Biochemist: The target is a cupin type-2 domain-containing protein from Agromyces, possibly just one domain of it. Where is the site?

Structural biologist: It spans the strand from the target's alanine 26 to arginine 31, neighboring strands, and the loop from lysine 52 to alanine 58. All structures and binding changes here are computed predictions, not observations.

Biochemist: The target sequence is: MADATHTVIATDLAALLDALPIEPGAVRSTRIHKGPGASVVRLSMDAGTVMKEHLAQAPLLVSVLDGRVALEVGGERIDLRSGGVIHIGARVPHAVEAINPSHLLLTVGERTPTAPDAAR

The starting design, a 92-residue minibinder, is: MRIRVIVRDIAGTEKSKKLVDKFYDLFIEARKDYAKLSDEDGVESAFSQAFIQLLLYIMENIDDDLELVYKVKKYRNKKGEKVIDLILEIRN

The two are predicted to dock like this:
């Protein structure tokens, strides 16, 4: 694979939504870009699906491409609709519920070592 | 209550088989992190945690465009017991 200076991840919203259709009862995910500095994951979540509290070792932006989700983070329940974006720091616990069928884009930064892990 | 962890390797490659093993390792580790929650909440959070960790692992280590699918099914069986199926599918 040749090293590229840029990669078109998607030319428009319809392409993002159509590539990973909502499946009843499911959360679906595919990586759509692996790059230095950031990676991009596409998610689709059927209404009522919940990813209970979890965390990632990397910071991320959660962007709602279409639909509506509730994010529980830092003791808050935050309602995000189409166009909504939230930044979540590395190792910050959060949970996600799809209130409506929803398409999300996750932009995942580089893993951030903790101070003890960084010394190792 | 019965809690079942179901991993379906639909892709069926040597690579996806190793990802199944990786997921179980991640799930076992995540269970320790969520041991203080109720059995239901703890297992579901551990499953979500392992799912995210596997996704990140694939992002860093796998060139193939694999799809991960996450499902939770809750129902009562014929004996009236609550059943929670936690399902991971690895697809091409």

How do they meet?

Structural biologist: The binder's second helix lies across the site, while its second strand pairs with target V27 and S29.

Biochemist: What does the mutant S45D/F51L/M59V/Y70V do?

Structural biologist: Binder S45 hydrogen-bonds to target E53's backbone, F51 touches target M51, M59 rests on target R31, S39, V41 and V108, and Y70 on target V27. The result is a predicted loss. D45 pairs with target K52, but L51 loses its contact, V59 reaches only R31, and V70 keeps just its backbone pairing. Smaller side chains probably cover too little surface.

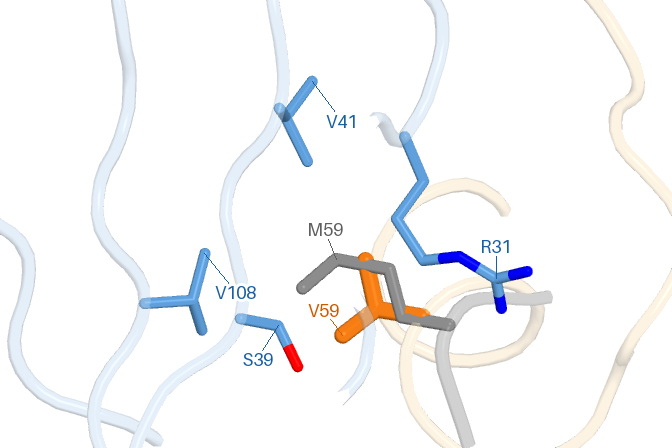
M59V with target R31, S39, V41 and V108; close-ups show the old side chain gray, the new one orange and target residues blue. The close-ups each come from a single predicted structure, whose polar contacts are dashed; only those that persist from model to model count as bonds in the text.

Biochemist: And N61S/Y70H?

Structural biologist: Binder N61 grazes target K34, and Y70 lies against target V27. Predicted binding is essentially unchanged, so the starting design remains the current lead. H70 keeps the backbone pairing and trades side-chain contact with V27 for target M51, perhaps an even exchange.

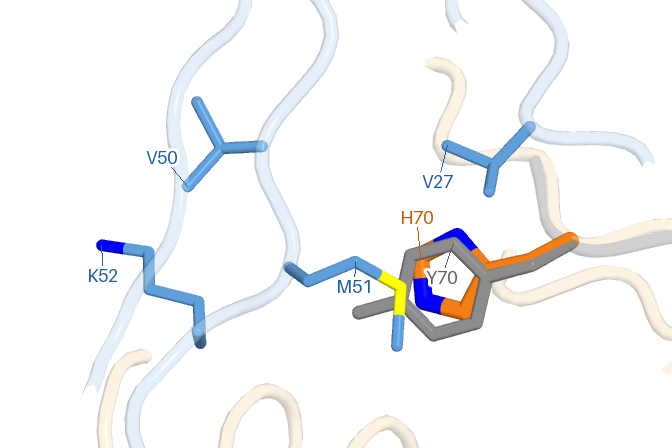
Y70H beside target V27, V50, M51 and K52.

Biochemist: What about E60D/L66F/E67V/Y70M?

Structural biologist: Besides Y70's contact, binder E60 forms a salt bridge with target R111, L66 skims target S29 and T30, and E67 pairs with target R28 near acidic E23. No real change is predicted. D60 bridges to target K34 instead, V67 touches target L20 and R28, and M70 spans target V27 and M51. Nonpolar contact may offset the lost R28 bridge.

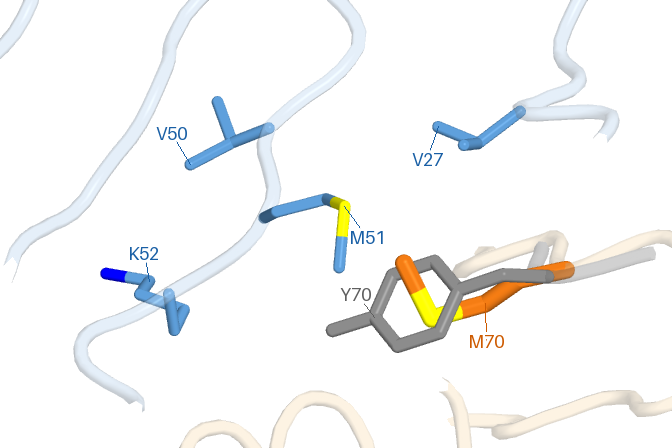
Y70M with target V27, V50, M51 and K52.

Biochemist: How does L56H/D63E/E67F/L68F fare?

Structural biologist: Binder L56 touches target A56, D63's backbone bonds to target R31, E67 pairs with target R28, and L68 with target S29. This one brings a predicted loss. H56 and E63 make only glancing contact, F67 meets target L20 and T30, and F68 keeps the strand pairing. Polar histidine may suit the patch at A56 poorly, though no substitution is isolated.

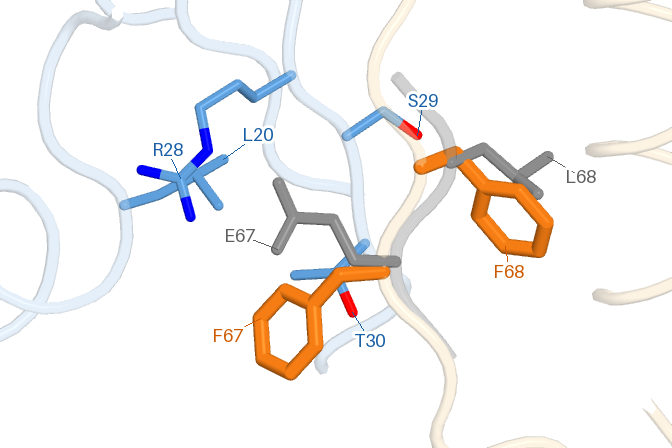
E67F and L68F near target L20, R28, S29 and T30.

Biochemist: Then Q53D/E60D/L66F/E67V?

Structural biologist: Binder Q53 and L66 are marginal, while E60 and E67 pair with target R111 and R28. The prediction stays level. Both bridges disappear, and F66's backbone bonds to target T30. Those charge pairs appear dispensable, perhaps because water competes for surface charges.

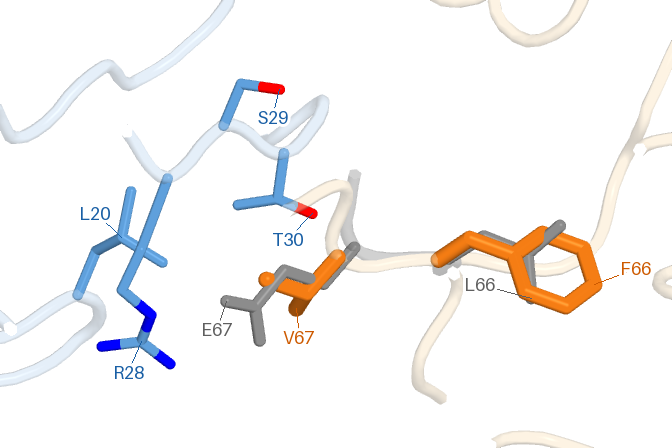
E67V and L66F with target L20, R28, S29 and T30.

Biochemist: What happens with E44D/S45A?

Structural biologist: Binder E44 pairs with target K52, and S45 bonds to target E53's backbone. Neither gain nor loss is predicted. D44 preserves the bridge, while A45 loses the hydrogen bond, suggesting that the serine hydroxyl is not essential.

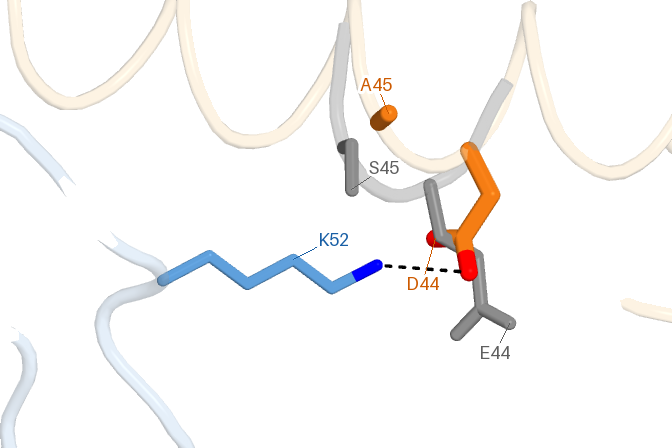
E44D and S45A near target K52, with the old binder laid onto the new pose.

Biochemist: And L56F/I58V?

Structural biologist: Binder L56 touches target A56, and I58's backbone bonds to target R31. The pair gives a predicted gain and becomes the current lead. F56 keeps A56 and also reaches target V108, while V58 only brushes R31. The larger ring plausibly covers more hydrophobic surface, though the substitutions are not tested separately.

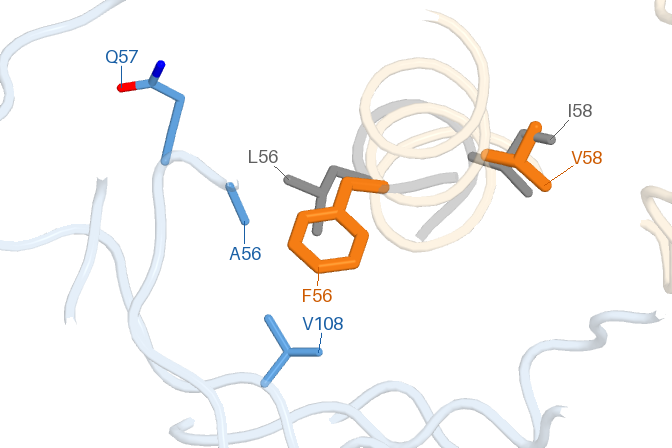
L56F and I58V with target A56, Q57 and V108.

Biochemist: What of V58M/R91Q?

Structural biologist: Binder V58 brushes target R31; R91 pairs with target E23, near R28. A large loss is predicted. M58 remains marginal, Q91 loses contact, and binder E89 now sits near E23. Trading attraction for repulsion may hurt, and methionine may disturb the helix's seating, since binder M59 leaves target S39.

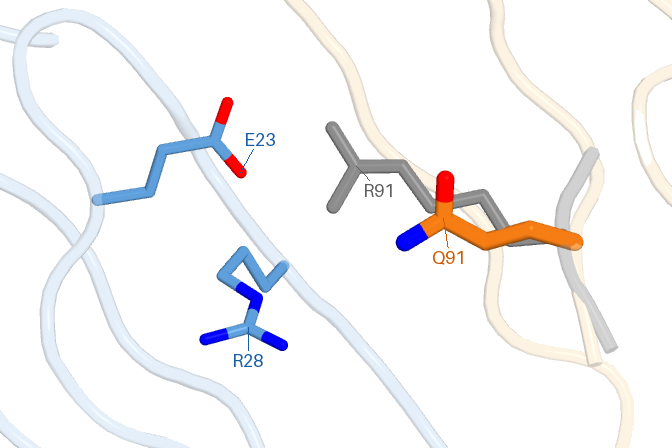
R91Q with target E23 and R28.

Biochemist: How about S45G/S48D?

Structural biologist: Binder S45 bonds to target E53's backbone; S48 bonds to target K52's backbone and touches M51. The model predicts a loss. G45 makes no lasting contact, and D48 keeps K52 but leaves M51. Since alanine is tolerated at 45, glycine's flexibility within a helix, or the added charge at 48, is a likelier cause than the missing hydroxyl.

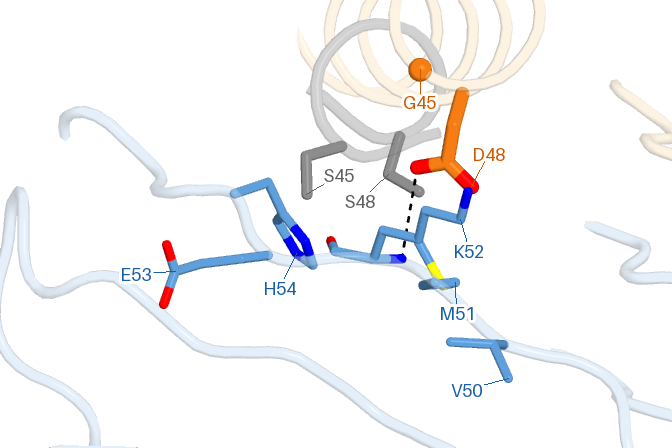
S48D and S45G along target V50, M51, K52, E53 and H54.

Biochemist: What does Y34K/S48A/L55R/V72P do?

Structural biologist: Binder Y34 contacts target E53, S48 target M51 and K52, and L55 target S29 and V41; V72 skims target G25. Predicted binding holds steady. K34 only grazes E53, and A48 loses its hydrogen bond. R55 keeps leucine's partners, adds target T30 and bonds to S29's backbone, so its long aliphatic stem probably stands in for leucine.

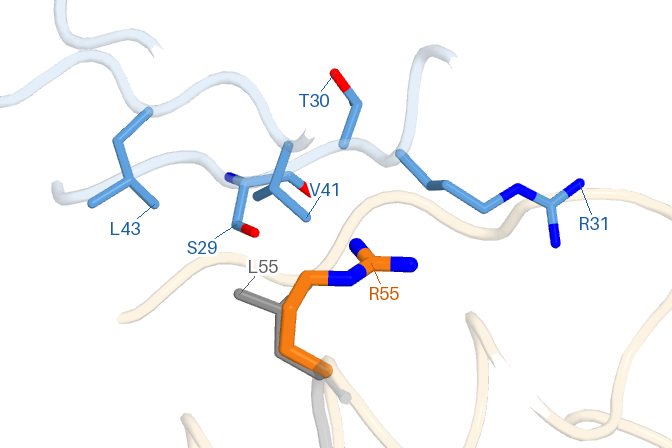
L55R among target S29, T30, R31, V41 and L43.

Biochemist: And S48A/Q49K/L55P/M59K?

Structural biologist: Binder S48 and Q49 bond to the backbone of target K52 and L55, while binder L55 and M59 cover the patch around target V41. Here the predicted loss is large. Both hydrogen bonds go, P55 shifts toward target R31, and K59 abandons the patch for target K34. Proline probably distorts the helix, and lysine's charge is a poor match for the valines.

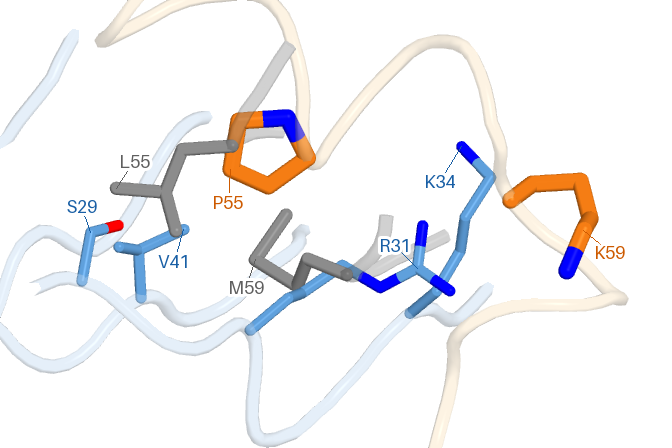
M59K and L55P with target S29, R31, K34 and V41, the old binder laid onto the new pose.

Biochemist: What about L66Y/E67P/Y70F/R91Q?

Structural biologist: Binder L66 is marginal, E67 and R91 pair with target R28 and E23, and Y70 touches target V27. The outcome is a predicted loss. F70 keeps V27 and adds target M51, but Y66 makes no lasting contact and both bridges vanish. Binder E89 again approaches E23, which casts suspicion on R91Q, though proline may also strain the strand.

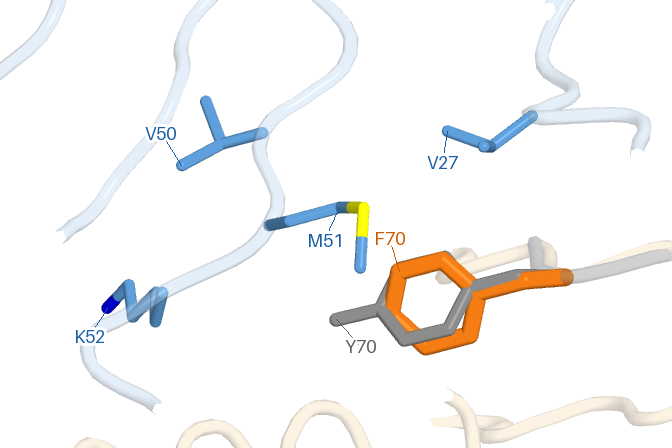
Y70F beside target V27, V50, M51 and K52.

Biochemist: How does D39V/S48A/I62Y/D65P compare?

Structural biologist: Binder D39 has no target partner, S48 contacts target M51 and K52, I62's backbone bonds to target R31, and D65 brushes R31. A predicted gain makes this the current lead. A48 touches target H54, Y62 keeps the backbone bond, and binder L66 and Y70 pick up target T30 and M51. Proline may steady the loop, but no substitution can claim the credit; S48A also appears in mutants without a gain.

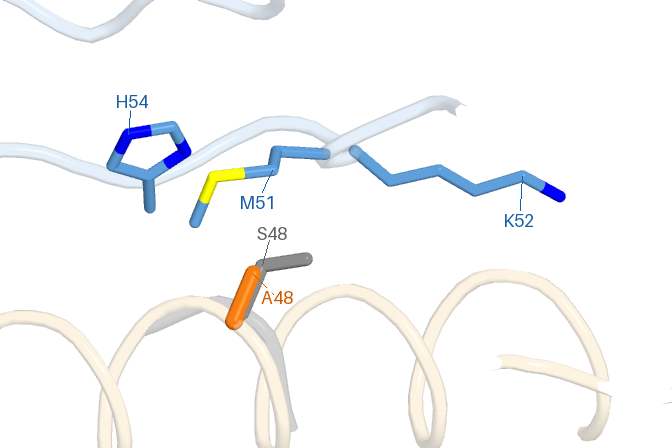
S48A with target M51, K52 and H54.

Biochemist: Then D33Y/D64E?

Structural biologist: Binder D33 has no target partner, and D64 grazes target R31. The prediction hardly moves, so the current lead stays. Y33 reaches target A119 and R120, while binder Y34 loosens against target E53. Contact with a possibly flexible tail may be worth little.

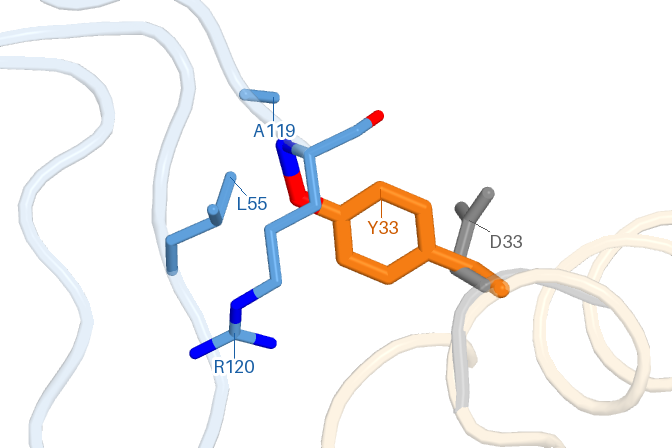
D33Y with target L55, A119 and R120.

Biochemist: And E60D/K78E?

Structural biologist: Binder E60 pairs with target R111 and bonds through its backbone to target K34; K78 is off the interface. They make no appreciable predicted difference. D60 keeps both interactions, so the shorter acid seems sufficient.

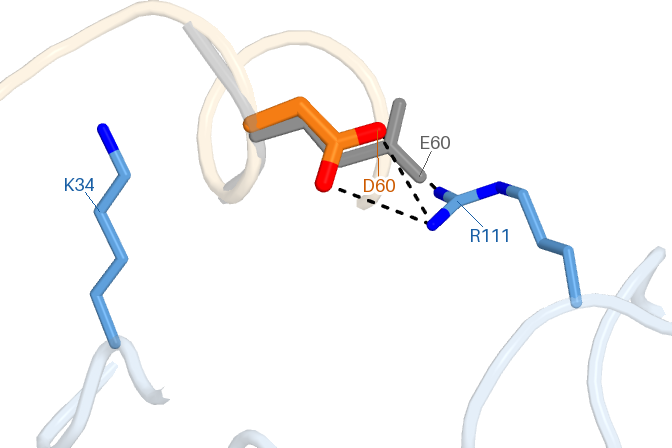
E60D with target K34 and R111.

Biochemist: What does D9N/E60D give?

Structural biologist: Binder D9 has no target contact, and E60 has those same partners. It is a predicted tie. N9 stays clear of the target and D60 again reaches target R111, consistent with the acids being interchangeable.

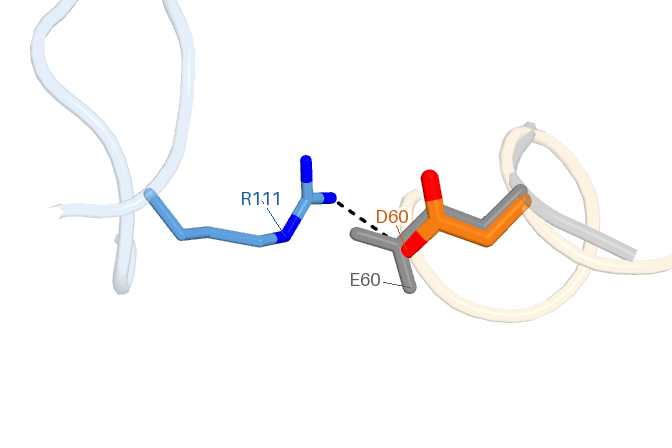
E60D beside target R111.

Biochemist: How about I28E/Q53D?

Structural biologist: Neither binder residue holds a lasting target contact. Predicted binding is about the same. E28 remains uninvolved and D53 only skims target L55, so both probably matter little to the interface.

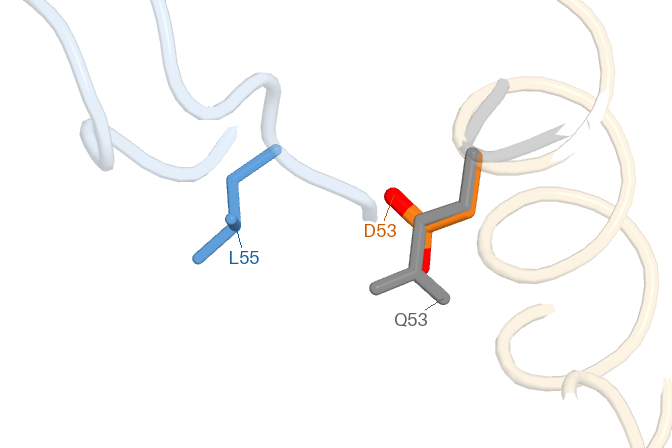
Q53D near target L55.

Biochemist: Which design is best overall?

Structural biologist: The one carrying L56F/I58V and D39V/S48A/I62Y/D65P, a predicted gain over the start with a confidently modelled interface.

Its sequence is: MRIRVIVRDIAGTEKSKKLVDKFYDLFIEARKDYAKLSVEDGVESAFAQAFIQLLFYVMENYDDPLELVYKVKKYRNKKGEKVIDLILEIRN

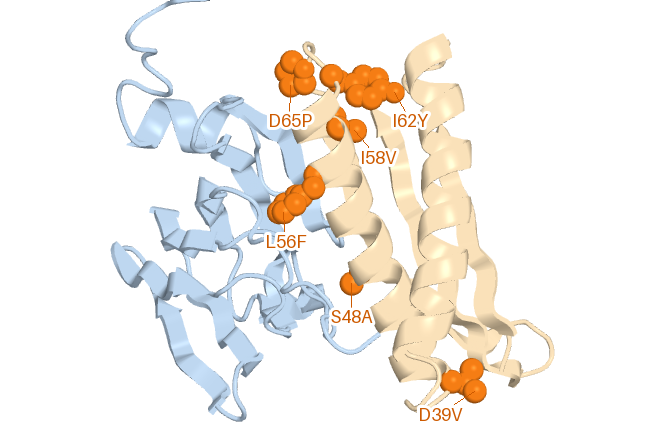
The final complex, target pale blue and binder pale orange, with side chains that differ from the start as orange spheres.

Biochemist: So what does this target want from a binder?

Structural biologist: The predictions favor a hydrophobic helix face: binder F51 and I52 against target M51, L55 against target V41, F56 reaching target A56 and V108, and M59 spanning target R31, S39 and V108. Arginine can serve at binder position 55, and alanine suits 48. Binder Q49 supplies a hydrogen bond to the target loop.

They also favor keeping the backbone pairing of binder L68 and Y70 with target S29 and V27, with a sizable side chain at 70, and keeping binder R91 opposite target E23. Either acid works at binder positions 44 and 60, and the bridges from 60 and 67 look optional.

Mutants with predicted losses suggest avoiding proline or glycine in the contact helix, proline at 67, smaller side chains at 51 and 59, lysine at 59, and glutamine at 91. Each comes with other substitutions, so these cautions remain inferences.